Client: This site on an Hpt domain-containing protein from Desulfosediminicola mixes acidic side chains, greasy leucines and glycines that expose the backbone. How can an antibody Fv satisfy all three?

The target is: MSTVTVFVDIDLKELIPLFLNGRREDIAALKKALSEENYEELKNLGHSLKGVGGGYGFHFISDIGDKIEKSAKNTDAAHIQSLIDEIETSLDNLEIIYED

The starting design is: VH: DVQLQESGPSLVKPSQTLSLTCSVTGDSITRKVWSWIRKFPGNRLEYMGYVYNPENIYYNPSLKSRISITRDTSKNQYYLDLNSVTTEDTATYYCANRFFRYWGQGTLVTVSA VL: DIVLTQSPATLSVTPGNSVSLSCRASQSISLFLHWYQQKSHESPRLLIKAASTLLSGIPSRFSGSGSGTDFTLSINSVETEDFGMYFCQQLKSSPWTFGGGTKLEIK

A model of the two together, with the target as the first chain:
């Protein structure tokens, strides 16, 4: 079990608990879309994760979002499942360091 | 202090590419996420996108086929290219850090025949 | 895209009086809202982050409140330097959209 360390702008500190909760909601939406074989929704959710994750400095979220988007275009359900597991596990093992 | 300054042409013809530079001093561009925003006549603001590194770039979907944001770490600059411009792209263009504490002064770009 | 509607479009006030500016979101954005001031020929200036957190160096006469879909920027005892444009911005969902602005002008 490895810690995922993220360096975050201190100006975002008040938003981070809400930001992380939003990612848990995204994981739930991804699981639902995958169970429904809704690859268009998986693509859209992946794209959204890419943008919002990277914008907040959570680059691992952005990377996983990009991979989900690409895997959805290829209808690769097994890879999407592993990516969902990866982001969920990473969030469970997160360490945040705030910087000026 | 972090300072950002936009530079580039003030007049661009329709169908051409709008190219702007943001020069950053007081911080390294390799460490943060850097954005482009524009303000249209009539005070409408639009978030255009950001760059972190070549593999971590975001574009507003409304601009996706026309926009490119790149950086040059040796010059501590990042760039906007907006292809196939029309008069509707006339705006003041700002560079900013990702959560908008630091903004450049803005540069007006007019798209006119 | 999440739409932010600011009202009123223009607000005329005599210095010394207090005002409230409204920003409404088309869907819940929780506390993911920033407020900006932009004076003529200047860049936007971040005033308030996360709906209610005042940035260092911003006068205490500015305050923000609200959550979800309804947000308010209040200026207690407006001063002459406060006239200009005010924008809200949501940071919940990309693309990060802005409101149409409220112009604060002298009565």
């Amino acid at each position: 079990m490895s810690t995922v360390t993220v360096f975050v702008d201190i100006d975002l500190k008040e938003l981070i608990p809400l930001f992380l909760n939003g990612r848990r909601e995204d994981i739930a939406a991804l699981k639902k879309a995958l169970s429904e074989e809704n690859y268009e929704e998986l693509k859209n959710l992946g794209h959204s994760l890419k943008g919002v994750g990277g914008g907040y400095g959570f680059h691992f979220i952005s990377d996983i979002g990009d991979k989900i988007e690409k895997s959805a275009k290829n209808t690769d359900a097994a890879h999407i499942q592993s990516l969902i597991d990866e982001i969920e596990t990473s969030l469970d093992n997160l360490e945040i360091i705030y910087e000026d | 202090d972090v300072q950002l300054q936009e530079s580039g042409p003030s007049l661009v013809k329709p169908s051409q590419t709008l190219s702007l530079t943001c020069s950053v001093t007081g911080d390294s561009i390799t460490r943060k996420v850097w954005s482009w925003i524009r303000k249209f006549p009539g005070n409408r603001l639009e978030y255009m996108g950001y760059v972190y590194n070549p593999e971590n770039i975001y574009y507003n979907p409304s601009l996706k086929s026309r926009i490119s944001i790149t950086r040059d770490t040796s010059k501590n600059q990042y760039y906007l290219d907006l292809n196939s411009v029309t008069t509707e792209d006339t705006a003041t263009y700002y560079c900013a850090n990702r959560f908008f504490r630091y903004w450049g002064q803005g540069t007006l770009v007019t798209v006119s025949a | 895209d999440i739409v932010l509607t600011q009202s009123p479009a223009t607000l005329s006030v005599t210095p010394g009086n207090s005002v409230s500016l409204s920003c409404r979101a088309s869907q819940s954005i929780s506390l993911f809202l920033h407020w900006y001031q932009q004076k003529s020929h200047e860049s936007p200036r971040l005033l308030i982050k996360a709906a209610s957190t005042l940035l260092s160096g911003i006068p205490s006469r500015f305050s923000g409140s609200g959550s979800g879909t309804d947000f308010t920027l209040s200026i207690n005892s407006v001063e002459t330097e406060d006239f200009g444009m005010y924008f809200c911005q949501q940071l919940k969902s990309s693309p990060w959209t802005f409101g149409g602005g409220t112009k604060l002008e002298i009565k």

Consultant: Every structure and outcome here is a computed prediction, with nothing measured in a lab. Numbering runs sequentially along each chain. Binder residues are marked heavy or light; the rest are the target's.

Client: Light K49 forms salt bridges with D11 and E14. Does light K49H weaken or strengthen the predicted grip?

Consultant: It weakens it in the model. Histidine only grazes D11, and is probably too short and too weakly charged to replace lysine.

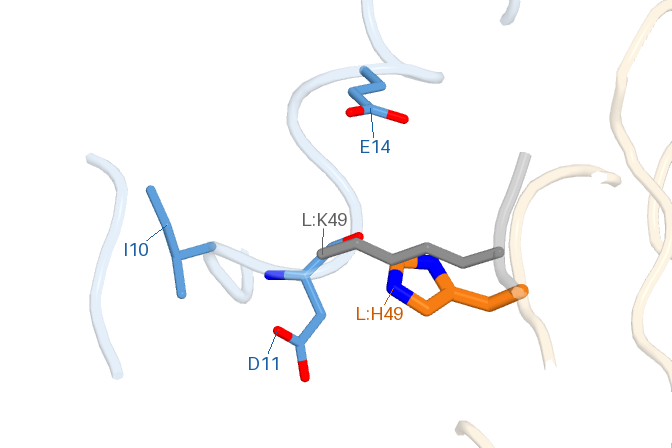
Light K49H near target I10, D11 and E14, with the old side chain gray, the new orange and target residues blue. Only one of the repeated predictions is pictured each time, with dashes for its possible hydrogen bonds; the text goes by what most predictions agree on, which may be fewer bonds.

Client: Heavy R31 pairs with E99, while heavy Y50 lies against G54 and G55, hydrogen-bonding to the latter's backbone. Is binding impaired by heavy R31F+Y50V?

Consultant: Yes, predicted binding is impaired. Phenylalanine hardly reaches E99, and valine makes no lasting contact. Either loss could be responsible.

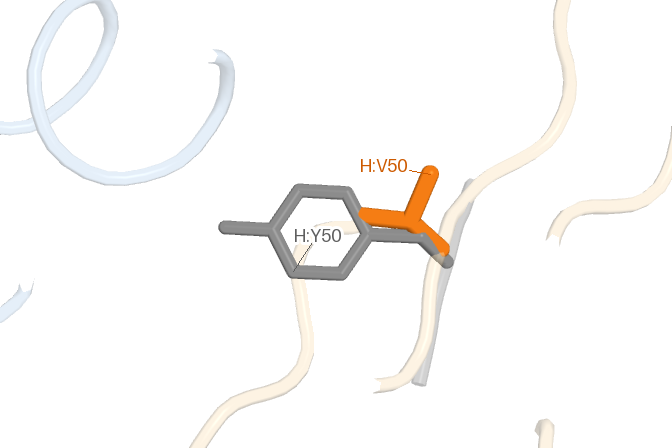
Heavy Y50V, with the old binder laid onto the new pose.

Client: Light W96 rests on G55 and target Y56. Would light W96Y make a weaker binder?

Consultant: Not weaker, just about equivalent in the prediction, so tryptophan stays. Tyrosine still covers G55, suggesting a smaller ring suffices.

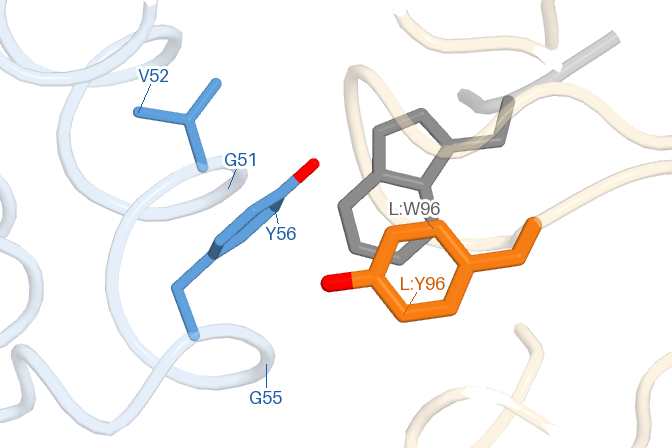
Light W96Y near target G51, V52, G55 and Y56.

Client: Heavy K32 brushes D100, and heavy Y58 sits against G51. Does heavy K32T+Y58T impair binding?

Consultant: Yes, modelled binding suffers. Neither threonine holds a contact, and heavy Y50 slips off G54. Reduced cover over the glycines may be the cost, though neither mutation is isolated.

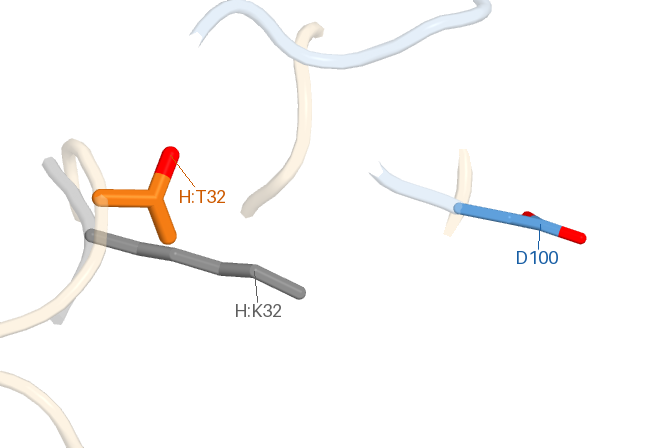
Heavy K32T near target D100.

Client: Heavy R98 touches D9, and light F32 nestles among L15, L18, F19 and target Y56. Does heavy R98L + light F32K loosen or tighten the grip?

Consultant: It loosens the predicted grip greatly. Leucine meets G55, while lysine keeps only L15 and L18. A charge in that greasy patch is a plausible cause.

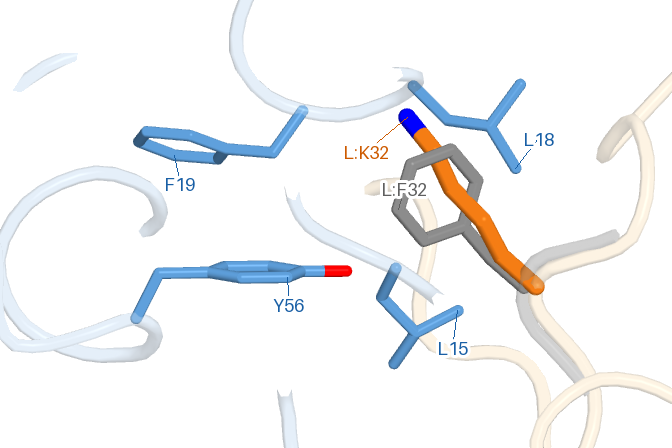
Light F32K near target L15, L18, F19 and Y56.

Client: Heavy F99 contacts L12, G55 and target Y56; light L31 contacts L18. Is binding hurt by heavy F99T + light L31M?

Consultant: No, it's predicted to be preserved, though neither is kept. Threonine lies against D9, D11 and L12, and methionine still meets L18. New contacts may offset the missing ring.

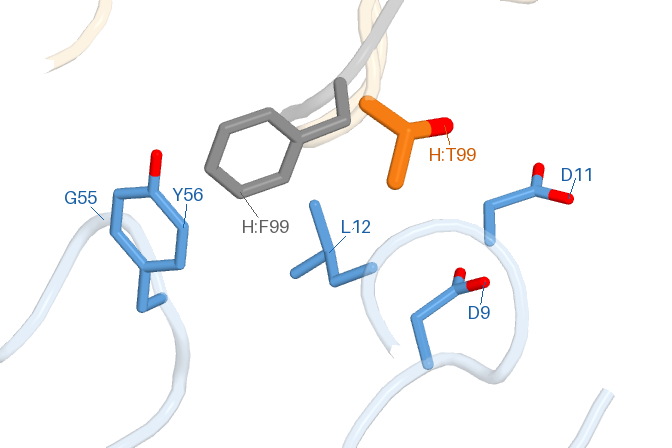
Heavy F99T near target D9, D11, L12, G55 and Y56.

Client: Heavy R101 pairs with D11, and light W96 covers G55 and target Y56. Would heavy R101K + light W96M give a weaker binder?

Consultant: Yes, a weaker one in the model. Lysine retains the salt bridge, but methionine has no stable contact and heavy Y50 loses G55. Uncovering that glycine may explain the drop.

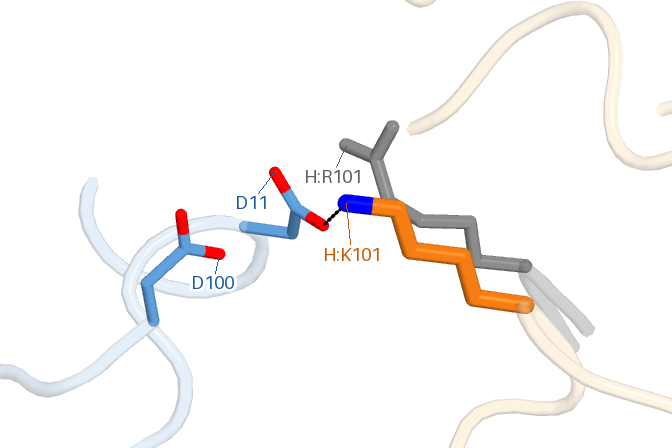
Heavy R101K near target D11 and D100.

Client: Heavy N56 hydrogen-bonds to H59. Does heavy N56Y impair binding?

Consultant: No, it improves predicted binding, giving the best design so far. Tyrosine leans on H59 and D63 and hydrogen-bonds to D63, so its longer reach probably helps.

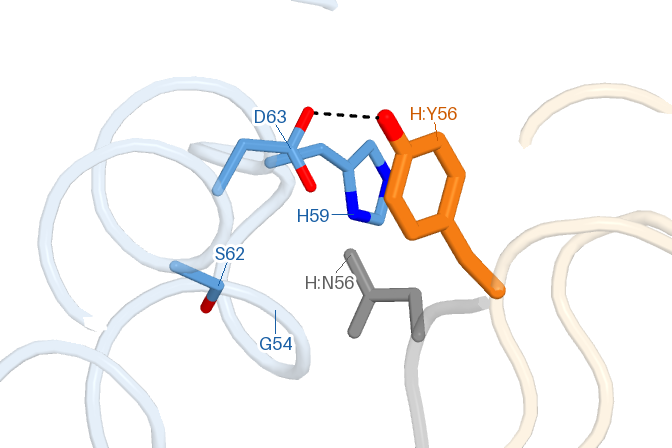
Heavy N56Y near target G54, H59, S62 and D63.

Client: Heavy I57 has no lasting contact. Heavy F99 now touches L12 and target Y56, its backbone bonding to D9. Does heavy I57T+F99P weaken or strengthen the grip?

Consultant: It strengthens the computed grip, and both carry forward. Proline fits against D9 and L12, while threonine stays off the target. Proline may steady the loop, but the credit cannot be divided.

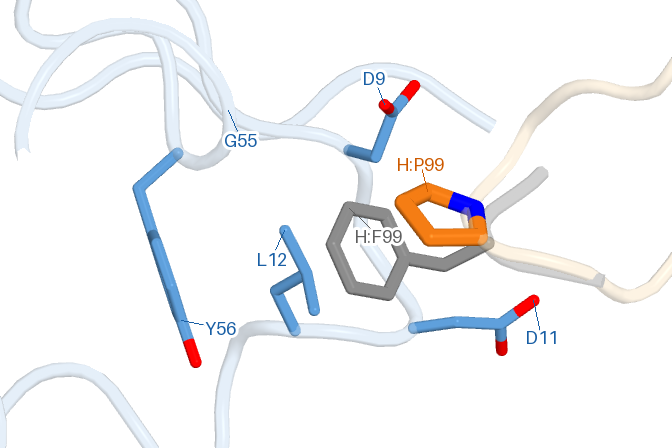
Heavy F99P near target D9, D11, L12, G55 and Y56.

Client: Heavy K32 now touches E99 and bonds to the D100 backbone; light A50 meets E14 and L15. Is binding impaired by heavy K32H + light A50N?

Consultant: No, modelled binding is preserved, and the best design so far stands. Histidine engages D9 and E99, while asparagine keeps only L15. Gains and losses seem to cancel.

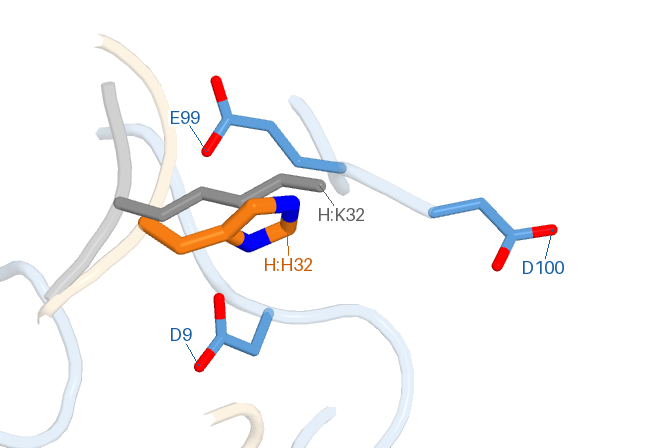
Heavy K32H near target D9, E99 and D100.

Client: Heavy V33 skims G54 and H59; heavy R98 now pairs with D11 and touches D100. Would heavy V33I+R98N make a weaker binder?

Consultant: Not weaker; predicted stronger, in fact, and both are kept. Isoleucine presses on H59, asparagine hydrogen-bonds to the G55 backbone, and heavy Y50 regains its own bond there. Satisfying exposed backbone may help, as may the extra bulk against H59.

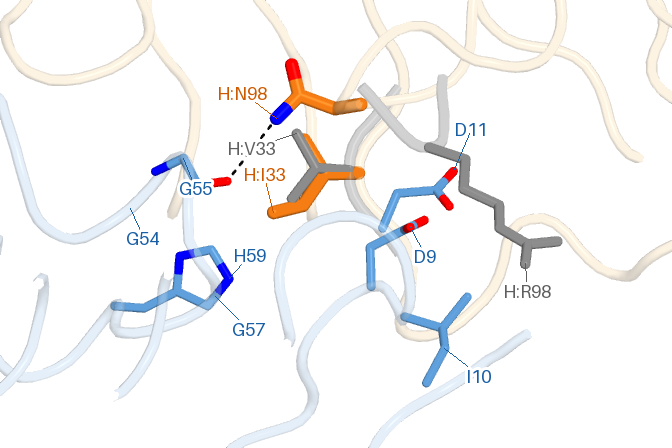
Heavy V33I+R98N near target D9, D11, G54, G55 and H59.

Client: Heavy D27 just reaches D100. Does heavy D27Y impair binding?

Consultant: No, predicted binding is left intact, and aspartate stays. Tyrosine hydrogen-bonds to the D100 backbone, but a bond to the chain's end may be worth little.

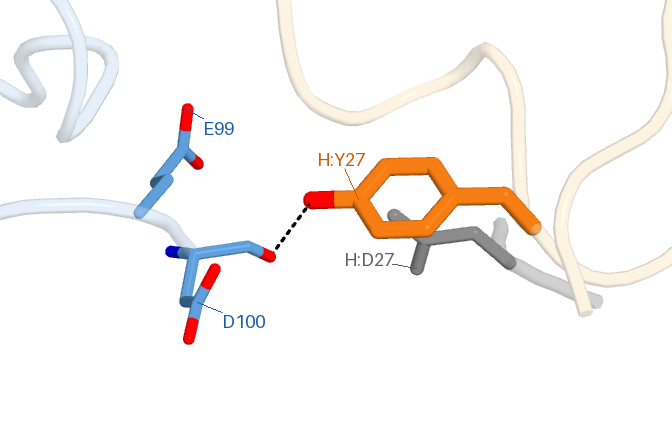
Heavy D27Y near target E99 and D100.

Client: From that same glancing contact, does heavy D27F weaken or strengthen the grip?

Consultant: Neither; the computed grip is essentially unchanged, and the mutation is dropped. Phenylalanine finds no steady partner, suggesting a peripheral position.

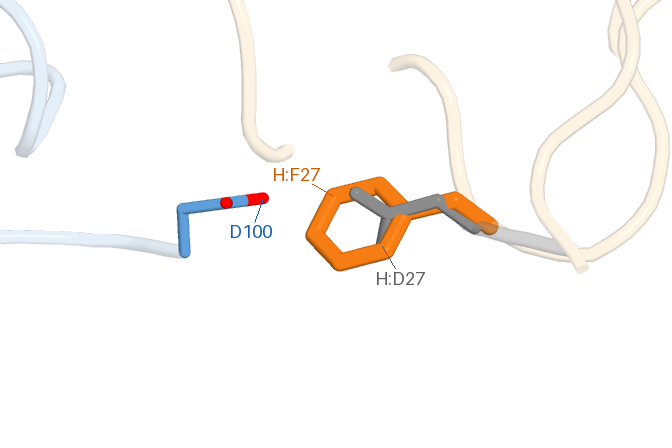
Heavy D27F near target D100.

Client: Heavy Y56 now rests only on H59. Is binding impaired by heavy Y56K?

Consultant: No, it's preserved in the model, and tyrosine remains. Lysine forms a salt bridge with D63, apparently a fair exchange for the ring's contact.

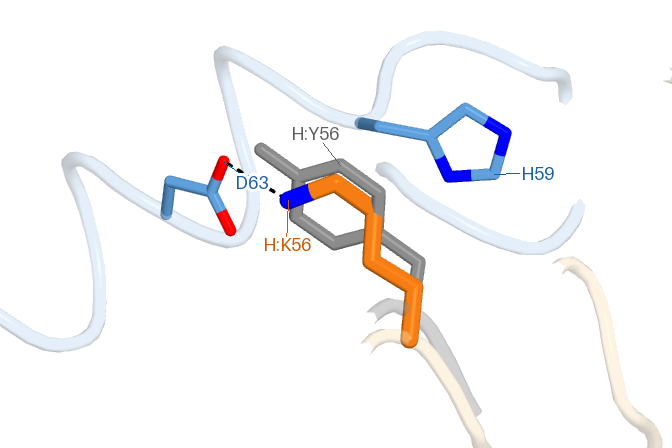
Heavy Y56K near target H59 and D63.

Client: Light F32 still sits among L15, L18, F19 and target Y56. Would light F32M make a weaker binder?

Consultant: Yes, it is predicted to be weaker. Methionine keeps the leucines and F19 but loses target Y56. Greasiness alone seems insufficient without the ring's shape.

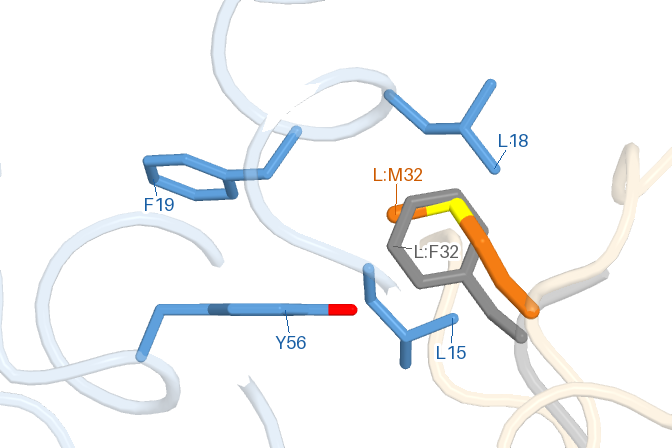
Light F32M near target L15, L18, F19 and Y56.

Client: With heavy R101 paired to D11 and light F32 in that same patch, does heavy R101K + light F32A impair binding?

Consultant: Yes, modelled binding is severely impaired. Lysine holds the salt bridge, but alanine scarcely reaches L18 and the binder shifts position. The vacated patch is the likelier cause.

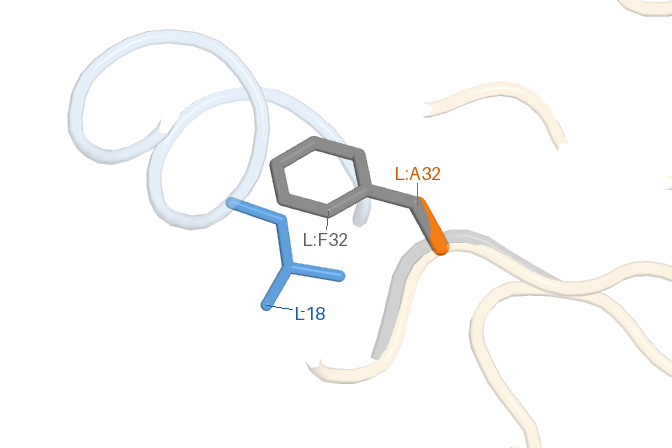
Light F32A near target L18, with the old binder laid onto the new pose.

Client: Light K49 now pairs with D11 alone, and light F32 fills its patch. Does light F32I+K49H weaken or strengthen the grip?

Consultant: It weakens the predicted grip sharply. Isoleucine touches only L18, histidine bonds to E14 instead of D11, and the pose moves. Both probably contribute, since each position also suffers when changed alone.

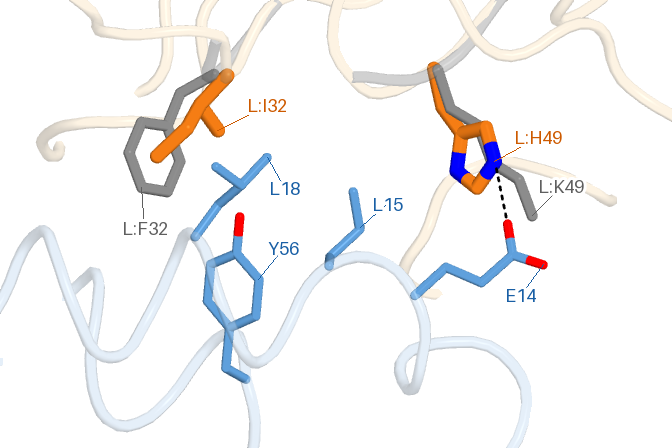
Light F32I+K49H near target E14, L15, L18 and Y56, with the old binder laid onto the new pose.

Client: Which design comes out best overall?

Consultant: The one carrying heavy V33I+N56Y+I57T+R98N+F99P, with the light chain unchanged. It is predicted to bind far better than the start, with a confidently modelled interface.

Its sequence is: VH: DVQLQESGPSLVKPSQTLSLTCSVTGDSITRKIWSWIRKFPGNRLEYMGYVYNPEYTYYNPSLKSRISITRDTSKNQYYLDLNSVTTEDTATYYCANNPFRYWGQGTLVTVSA VL: DIVLTQSPATLSVTPGNSVSLSCRASQSISLFLHWYQQKSHESPRLLIKAASTLLSGIPSRFSGSGSGTDFTLSINSVETEDFGMYFCQQLKSSPWTFGGGTKLEIK

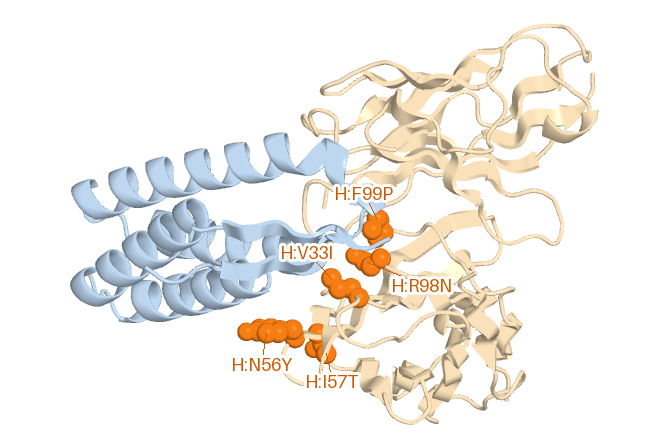
The whole final complex, target pale blue and binder pale orange, with side chains that differ from the start as orange spheres.

Client: So what does this target want from a binder?

Consultant: The predictions favor phenylalanine at light 32, against L15, L18, F19 and target Y56, and positive charges facing D11 from light K49 and heavy R101. Over the glycines, they favor rings at heavy 50 and light 96, plus backbone hydrogen bonds from heavy Y50 and heavy N98. Near H59 and D63, heavy 56 suits a long side chain, tyrosine or lysine, with heavy I33 also meeting H59. Compact heavy P99 fits against D9, D11 and L12.

Of these, only light 32, light 49, light 96 and heavy 56 are changed singly, so the other preferences are less certain. Heavy 27 appears tolerant. The predictions argue against shrinking or charging light F32, putting histidine at light 49, or stripping the rings that cover G51, G54 and G55.